Student: The target is a RiboL-PSP-HEPN domain-containing protein from a Gemmatimonadota bacterium: MSILAALEAAFRMDFLQRCYKRQKDSLSRSFRTLYQDKGQYVPLGDIFLQWKSHSTVPRSIISELEQAFKYRHWLAHGRYWTLKIGREYDYDDIYTLAESIYNSFPFEE

The starting nanobody, numbered sequentially along its chain, is: QVQLVESGGGLVQVGGSLRLSCVVSGSISKYDPMGWYRQAPGKRREMVADIWFGGITDYAGSVKGRFTISRDNAKKTSYLQMNNVKPEDTGVYYCRLLLRPDYWGQGTQVTVSS

Folding the sequences together gives this model.
Amino acid sequence: MSILAALEAAFRMDFLQRCYKRQKDSLSRSFRTLYQDKGQYVPLGDIFLQWKSHSTVPRSIISELEQAFKYRHWLAHGRYWTLKIGREYDYDDIYTLAESIYNSFPFEE
Amino acid sequence: QVQLVESGGGLVQVGGSLRLSCVVSGSISKYDPMGWYRQAPGKRREMVADIWFGGITDYAGSVKGRFTISRDNAKKTSYLQMNNVKPEDTGVYYCRLLLRPDYWGQGTQVTVSS
């Protein structure tokens, strides 16, 4: 699941860059509000919510991303509960998702 | 358009060290993952190492602990530091962009002599 860790790092770096560079777009403004409220250790789900609300990125990509992170969490905790999402993710699935994200998301440099 | 150029290959003695470089020309993001692959004569091309955003790295078992991948985003360059080389490390080394499947370098030859 190394690819998911890299994706998380990318989303968190983009969040911080948009906060620091003070860009005027709706997403960046929502990130600064979120940062003022929750600081730099904001939950990843809150970052994804702002992308859903303040961007034109397809919501299906964000939904699949959320499901992939829930699957990682379920694996990391020893599968102690029934996975409510009916899908598992192998390496090729995560690689394809990463490809979709890097091609669709305008991450801040 | 993106082009990748490998350099730093050559002859190296068993147990020695060699550093390969891959310079990317064109548009590349700090988020784009990069990788090194190799191919020995008569063998399939195999993964050696990759580096993803955030310093996330992965290595083939045969090189783990001996090779180190790194990158310099300002120079658009990936490096493969090869230490304690073995004869089985002989081959052509290619760099690539992982999420852009048609972007490979032309390769650089590494030959390990005993």

Tutor: All structures and outcomes here are computed rather than measured, so real binding may differ.

Student: What does K30R/L99F do to the nanobody?

Tutor: In CDR1, K30 lies against the target's E109 and hydrogen-bonds to its backbone. In CDR3, L99 rests on the target's Y95, A98, E99 and Y102, with a backbone hydrogen bond to Y95. Predicted binding is greatly improved, and this becomes the working design. R30 adds a salt bridge to E109, F99 covers the same helical patch without the backbone bond, and the binder's W52 now reaches Y102. Charge pairing and a larger ring among tyrosines may both help.

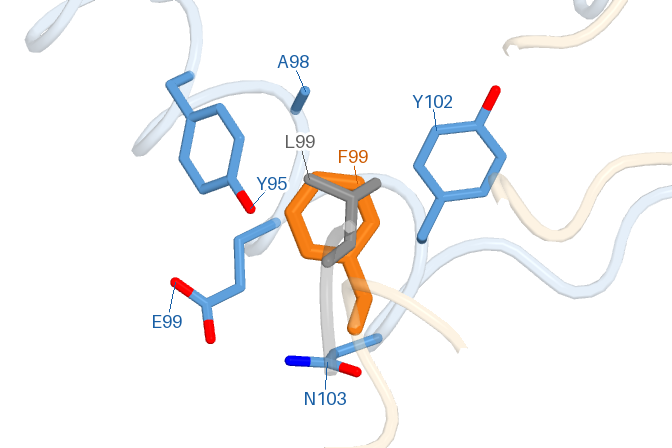
L99F beside the target's Y95, A98, E99 and Y102, with the old side chain gray, the new one orange and target residues blue. Dashes in these pictures mark polar contacts in a single prediction; the text goes by what most predictions agree on, which may be fewer bonds.

Student: What about D32N/I56V?

Tutor: D32 has no steady partner, while I56 in CDR2 leans on the target's S2, A5 and A6. Predicted binding is essentially unchanged, so neither substitution is kept. N32 grazes the target's Y102, and the binder's R100 gains a hydrogen bond to that residue's backbone. V56 reaches the same small residues, so isoleucine's extra carbon seems dispensable.

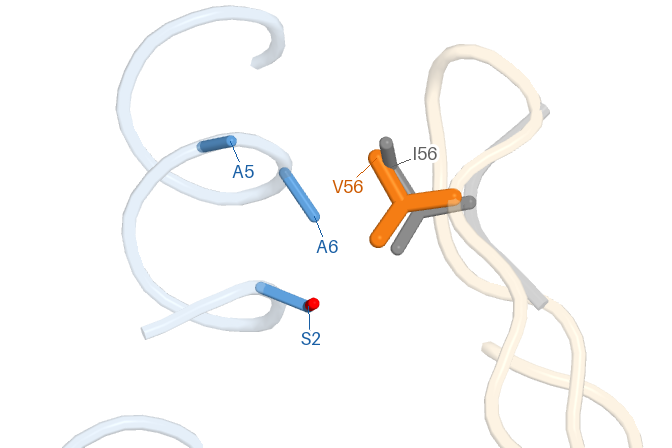
I56V with the target's S2, A5 and A6.

Student: And S29G/F53P?

Tutor: S29 hydrogen-bonds to the target's E109, and F53 lies across the target's A9, A10 and M13. This mutant is a far poorer predicted binder. It cannot be placed reliably on the target, so there are no new contacts to read. Glycine lacks the hydroxyl, and proline removes a broad nonpolar ring while constraining CDR2. Either could be responsible.

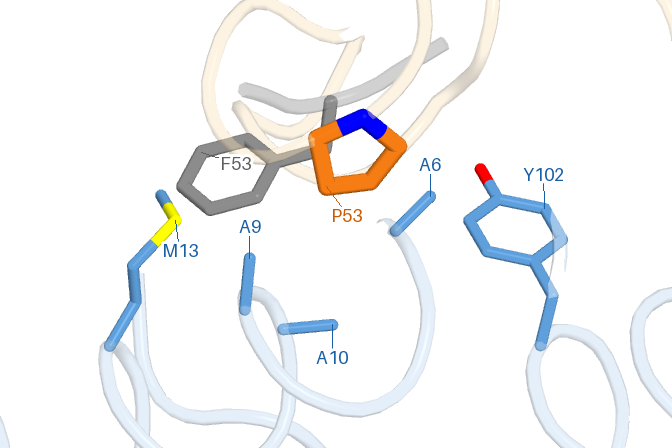
F53P with the target's A6, A9, A10, M13 and Y102.

Student: How does G55D/F99L fare?

Tutor: G55 makes no lasting contact, and F99 covers the target's Y95, A98, E99 and Y102. The mutant underperforms the working design in silico. D55 finds no partner, and L99 touches the same residues as before. In CDR1, though, R30 loses its salt bridge and Y31 loses a backbone hydrogen bond to the target's Y102. The ring at 99 may help seat the neighboring loop, although the aspartate could also contribute.

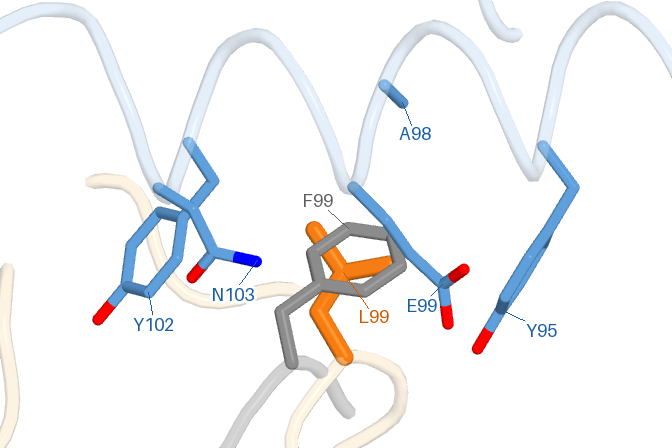
F99L with the target's Y95, A98, E99, Y102 and N103.

Student: What happens with R30S/F99V?

Tutor: R30 holds the target's E109 through packing, hydrogen bonds and the salt bridge, while F99 sits on the patch between the target's Y95 and Y102. Predicted binding is sharply reduced. S30 retains only a hydrogen bond from its own backbone to E109. V99 keeps the same neighbors but offers them much less surface. Lost charge and lost bulk probably both matter.

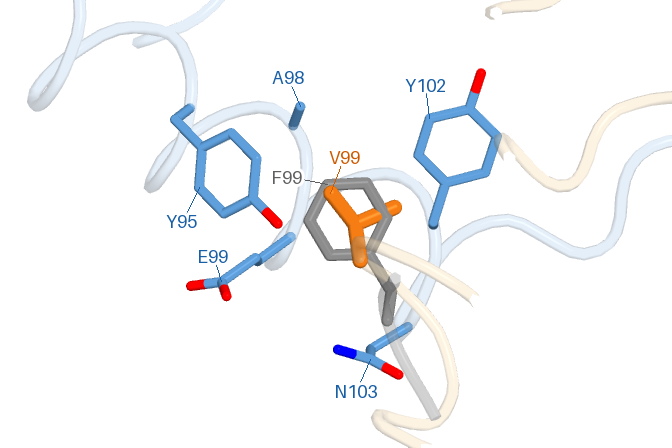
F99V with the target's Y95, A98, E99, Y102 and N103.

Student: And if the substitutions are D32N/D58V?

Tutor: D32 lacks a regular contact, and D58 in CDR2 only brushes the target's Y91. This is a better predicted binder and becomes the working design. V58 settles against Y91 and N32 grazes the target's Y102, while F99 slips off the target's A98. A nonpolar side chain should suit a tyrosine ring better than a carboxylate does, and both substitutions remove negative charge near an acidic target. D32N made little difference alongside I56V, which points toward valine without isolating it.

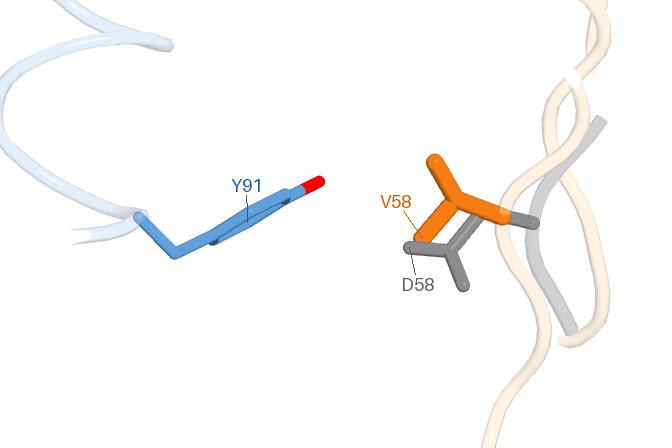
D58V with the target's Y91.

Student: What does I56V/R100E bring?

Tutor: I56 now touches the target's S2 and A6, and R100 in CDR3 hydrogen-bonds to the backbone of the target's Y102 and F105. Predicted binding is reduced. V56 keeps its partners, but E100 has no stable contact. Arginine can donate hydrogen bonds to backbone carbonyls where the helix ends and glutamate cannot, so position 100 is the likelier cause.

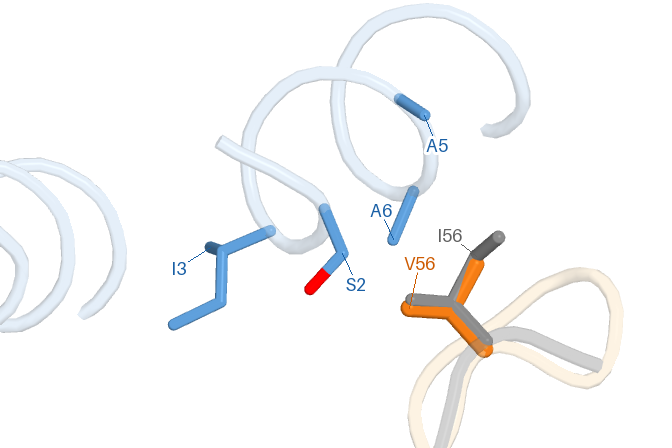
I56V with the target's S2, I3, A5 and A6.

Student: How about I56V/D102N?

Tutor: I56 rests on the target's S2 and A6, while the binder's D102 has no regular partner. The mutant performs about level in silico, and the working design stays. V56 touches the target's S2, A5 and A6, and N102 remains unengaged. Removing a negative charge apparently achieves little outside the interface.

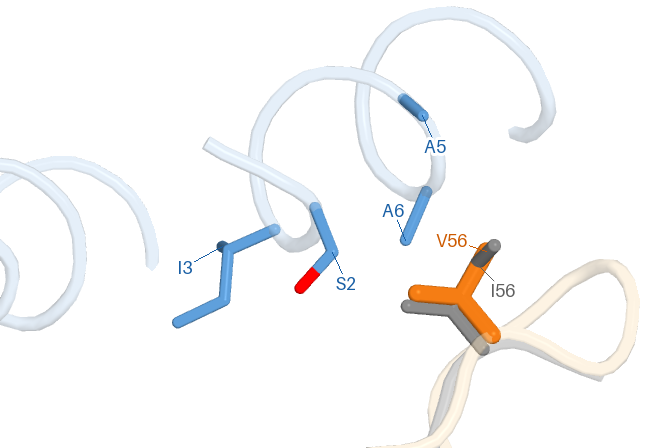
I56V with the target's S2, I3, A5 and A6.

Student: What comes of G55D/T57K?

Tutor: Neither of these CDR2 residues steadily touches the target. Predicted binding stays about the same, and the pair is not kept. D55 remains free, and K57 just skims the target's S2. Both positions seem exposed enough to accept a charge, which also makes F99L the likelier cause of the drop with G55D/F99L.

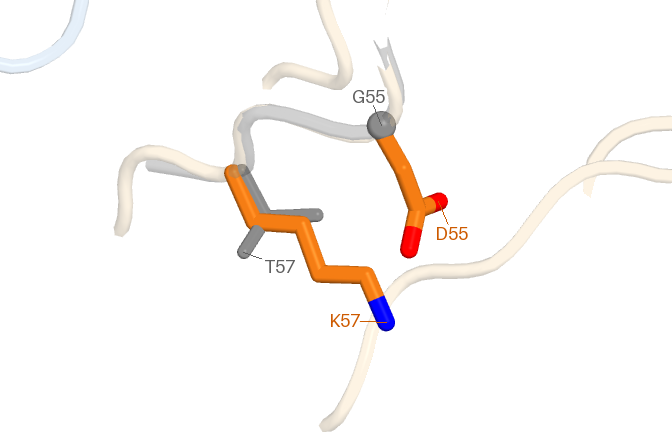
G55D and T57K, with no target residue close enough to be drawn.

Student: And the combination I56V/T57K?

Tutor: I56 contacts the target's S2 and A6, and T57 has no consistent partner. It is neither a better nor a poorer predicted binder, so nothing carries forward. V56 preserves those contacts, K57 makes no steady ones, and the binder's N32 sits closer against the target's Y102. This stretch of CDR2 again looks tolerant.

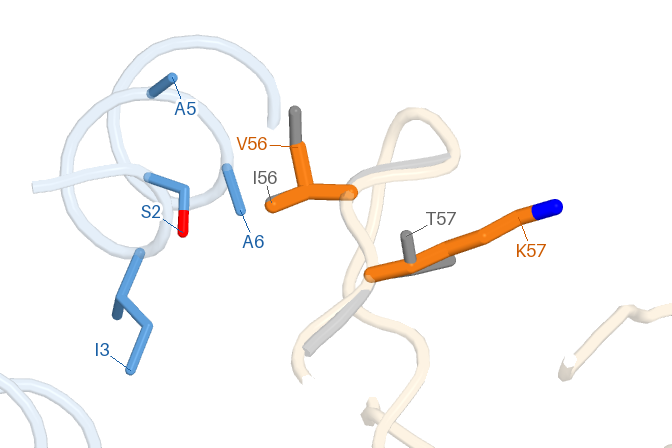
I56V and T57K with the target's S2, I3, A5 and A6.

Student: What is the effect of Y31F/R100M?

Tutor: Y31 nestles among the target's A10, M13, Y102, F107, E108 and E109. It hydrogen-bonds to the backbone of D14 and E108, and through its own backbone to Y102. R100 bonds to the backbone of the target's Y102 and F105. The mutant underperforms badly in silico. F31 keeps most of the packing but loses the bonds to D14 and E108, and M100 has no steady contact. F99 regains the target's A98, but that evidently cannot offset losing polar groups at both sites.

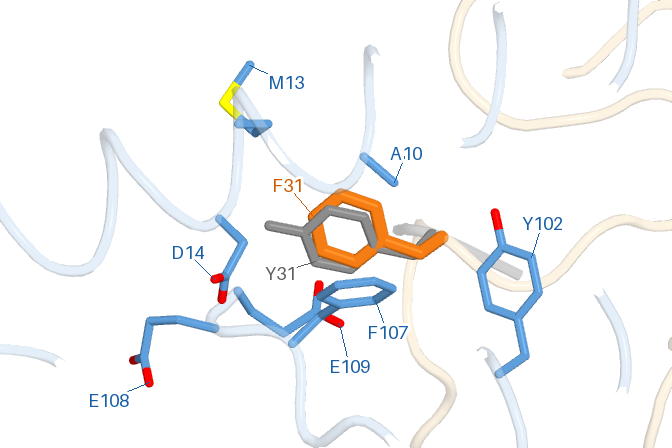
Y31F with the target's A10, M13, D14, Y102, F107, E108 and E109.

Student: Where does D50W/F99S lead?

Tutor: D50 in CDR2 is only in slight contact with the target's Y91, and F99 lies on the target's Y95, E99 and Y102. Predicted binding is greatly reduced. W50 packs against and hydrogen-bonds to Y95, while S99 makes only a backbone bond to the target's N103. The interface rearranges: the binder's Y37 bonds to Y95, R96 forms a salt bridge with E99, L98 moves from Y95 to E99, and Y31 leaves the target's F107. These new contacts probably reflect a shifted, less favorable fit, whether from the lost ring at 99 or the added bulk at 50.

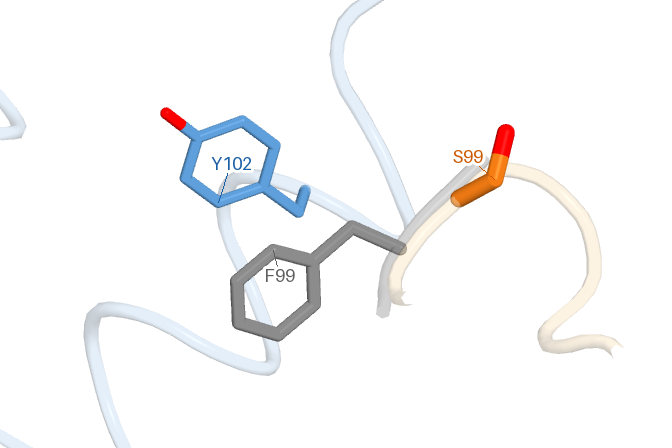
F99S with the target's Y102, the old binder laid onto the new pose.

Student: What about Y31F/R96N?

Tutor: Y31 links the target's helix around A10 to its tail around E108, and R96 in CDR3 lightly touches the target's Y95. The result is a much poorer predicted binder, with no dependable placement to inspect. Both mutants carrying Y31F fall steeply, which suggests the hydroxyl matters, but each has another substitution that could share the blame.

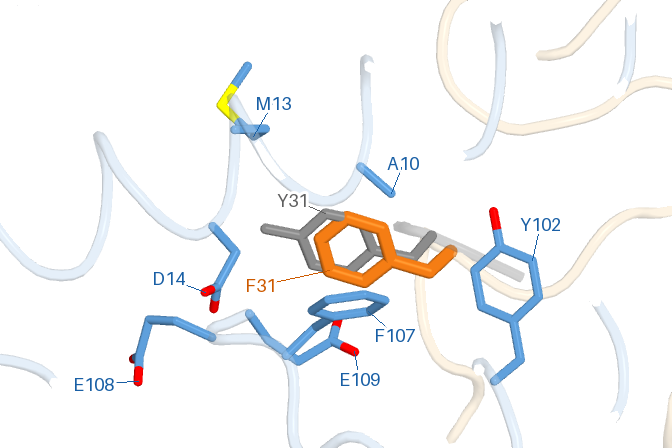
Y31F with the target's A10, M13, D14, Y102, F107, E108 and E109.

Student: And Y31W/R100K?

Tutor: Y31 bonds to the backbone of the target's D14 and E108, and R100 to that of the target's Y102 and F105. This mutant underperforms in silico. W31 fills much the same site and keeps the E108 bond, but it only packs against D14 and no longer rests on E109. K100 merely skirts the target's Y102, N103 and F105, and R30 loses its backbone's bond to E109. Keeping a ring and a positive charge seems insufficient, perhaps because the hydrogen-bond donors must be precisely placed.

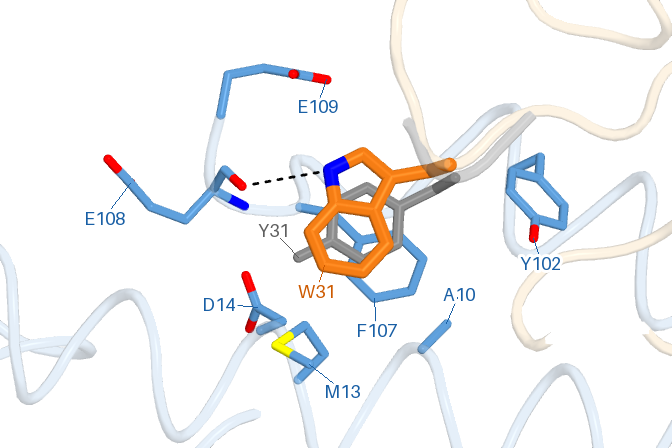
Y31W with the target's A10, M13, D14, Y102, F107, E108 and E109.

Student: How does N32D/F99L compare?

Tutor: N32 grazes the target's Y102, and F99 covers the target's Y95, E99 and Y102. Predicted binding is reduced. D32 has no steady partner, and L99 keeps the same neighbors, but the binder's V58 comes off Y91 and L98 comes off Y95. Leucine again accompanies losses elsewhere, consistent with phenylalanine supporting the wider fit, though the restored negative charge may play a part.

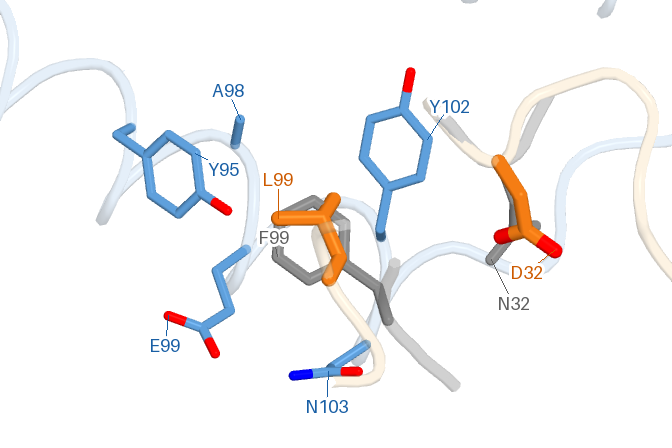
F99L and N32D with the target's Y95, A98, E99, Y102 and N103.

Student: What happens with R30K/F99L?

Tutor: R30 forms the salt bridge with the target's E109, and F99 rests on the target's Y95, E99 and Y102. This is a poorer predicted binder. K30 keeps its packing and hydrogen bonds with E109 but not the salt bridge. L99 regains A98 and the backbone bond to Y95, yet the binder's Y31, W52 and V58 lose packing against E108, Y102 and Y91, respectively. Arginine and phenylalanine together appear to seat the whole interface better.

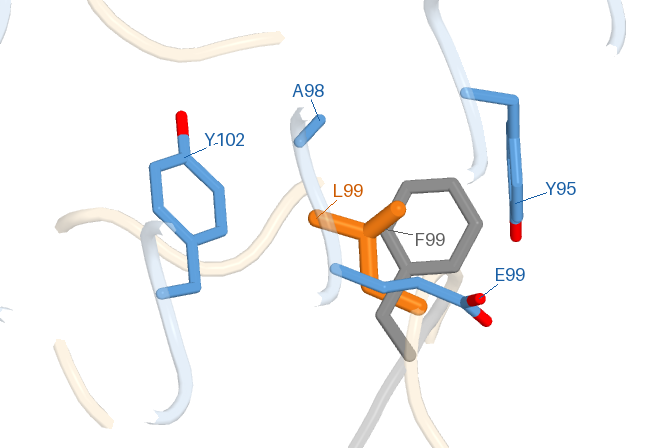
F99L with the target's Y95, A98, E99 and Y102, the old binder laid onto the new pose.

Student: Which design is best overall?

Tutor: The working design with K30R/D32N/D58V/L99F. It far outperforms the start in silico, although its modelled interface is only moderately confident. Its sequence is: QVQLVESGGGLVQVGGSLRLSCVVSGSISRYNPMGWYRQAPGKRREMVADIWFGGITVYAGSVKGRFTISRDNAKKTSYLQMNNVKPEDTGVYYCRLLFRPDYWGQGTQVTVSS

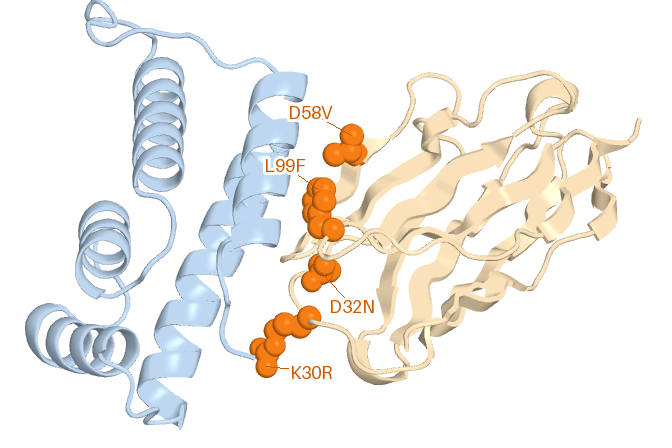
The whole final complex, with the target pale blue, the binder pale orange and side chains that differ from the start as orange spheres.

Student: So what does this target want from a binder?

Tutor: The predictions favor nonpolar cover on its helices and well-placed hydrogen bonds along its tail. On the helices, that means the binder's F99 against Y95 and Y102, W52 between A6 and those tyrosines, F53 over A9, A10 and M13, and a nonpolar residue such as V58 against Y91. Toward the tail, they favor R30 pairing with E109, S29 beside it, Y31 with both ring and hydroxyl, and R100 reaching the backbone of Y102 and F105.

The binder's positions 55, 57 and 102 look tolerant, and 56 accepts isoleucine or valine. The predictions argue against shrinking F99, replacing Y31, or exchanging R30 or R100 even for lysine, and they disfavor the S29G/F53P pair. Because the substitutions always come in pairs, each single-position preference remains an inference.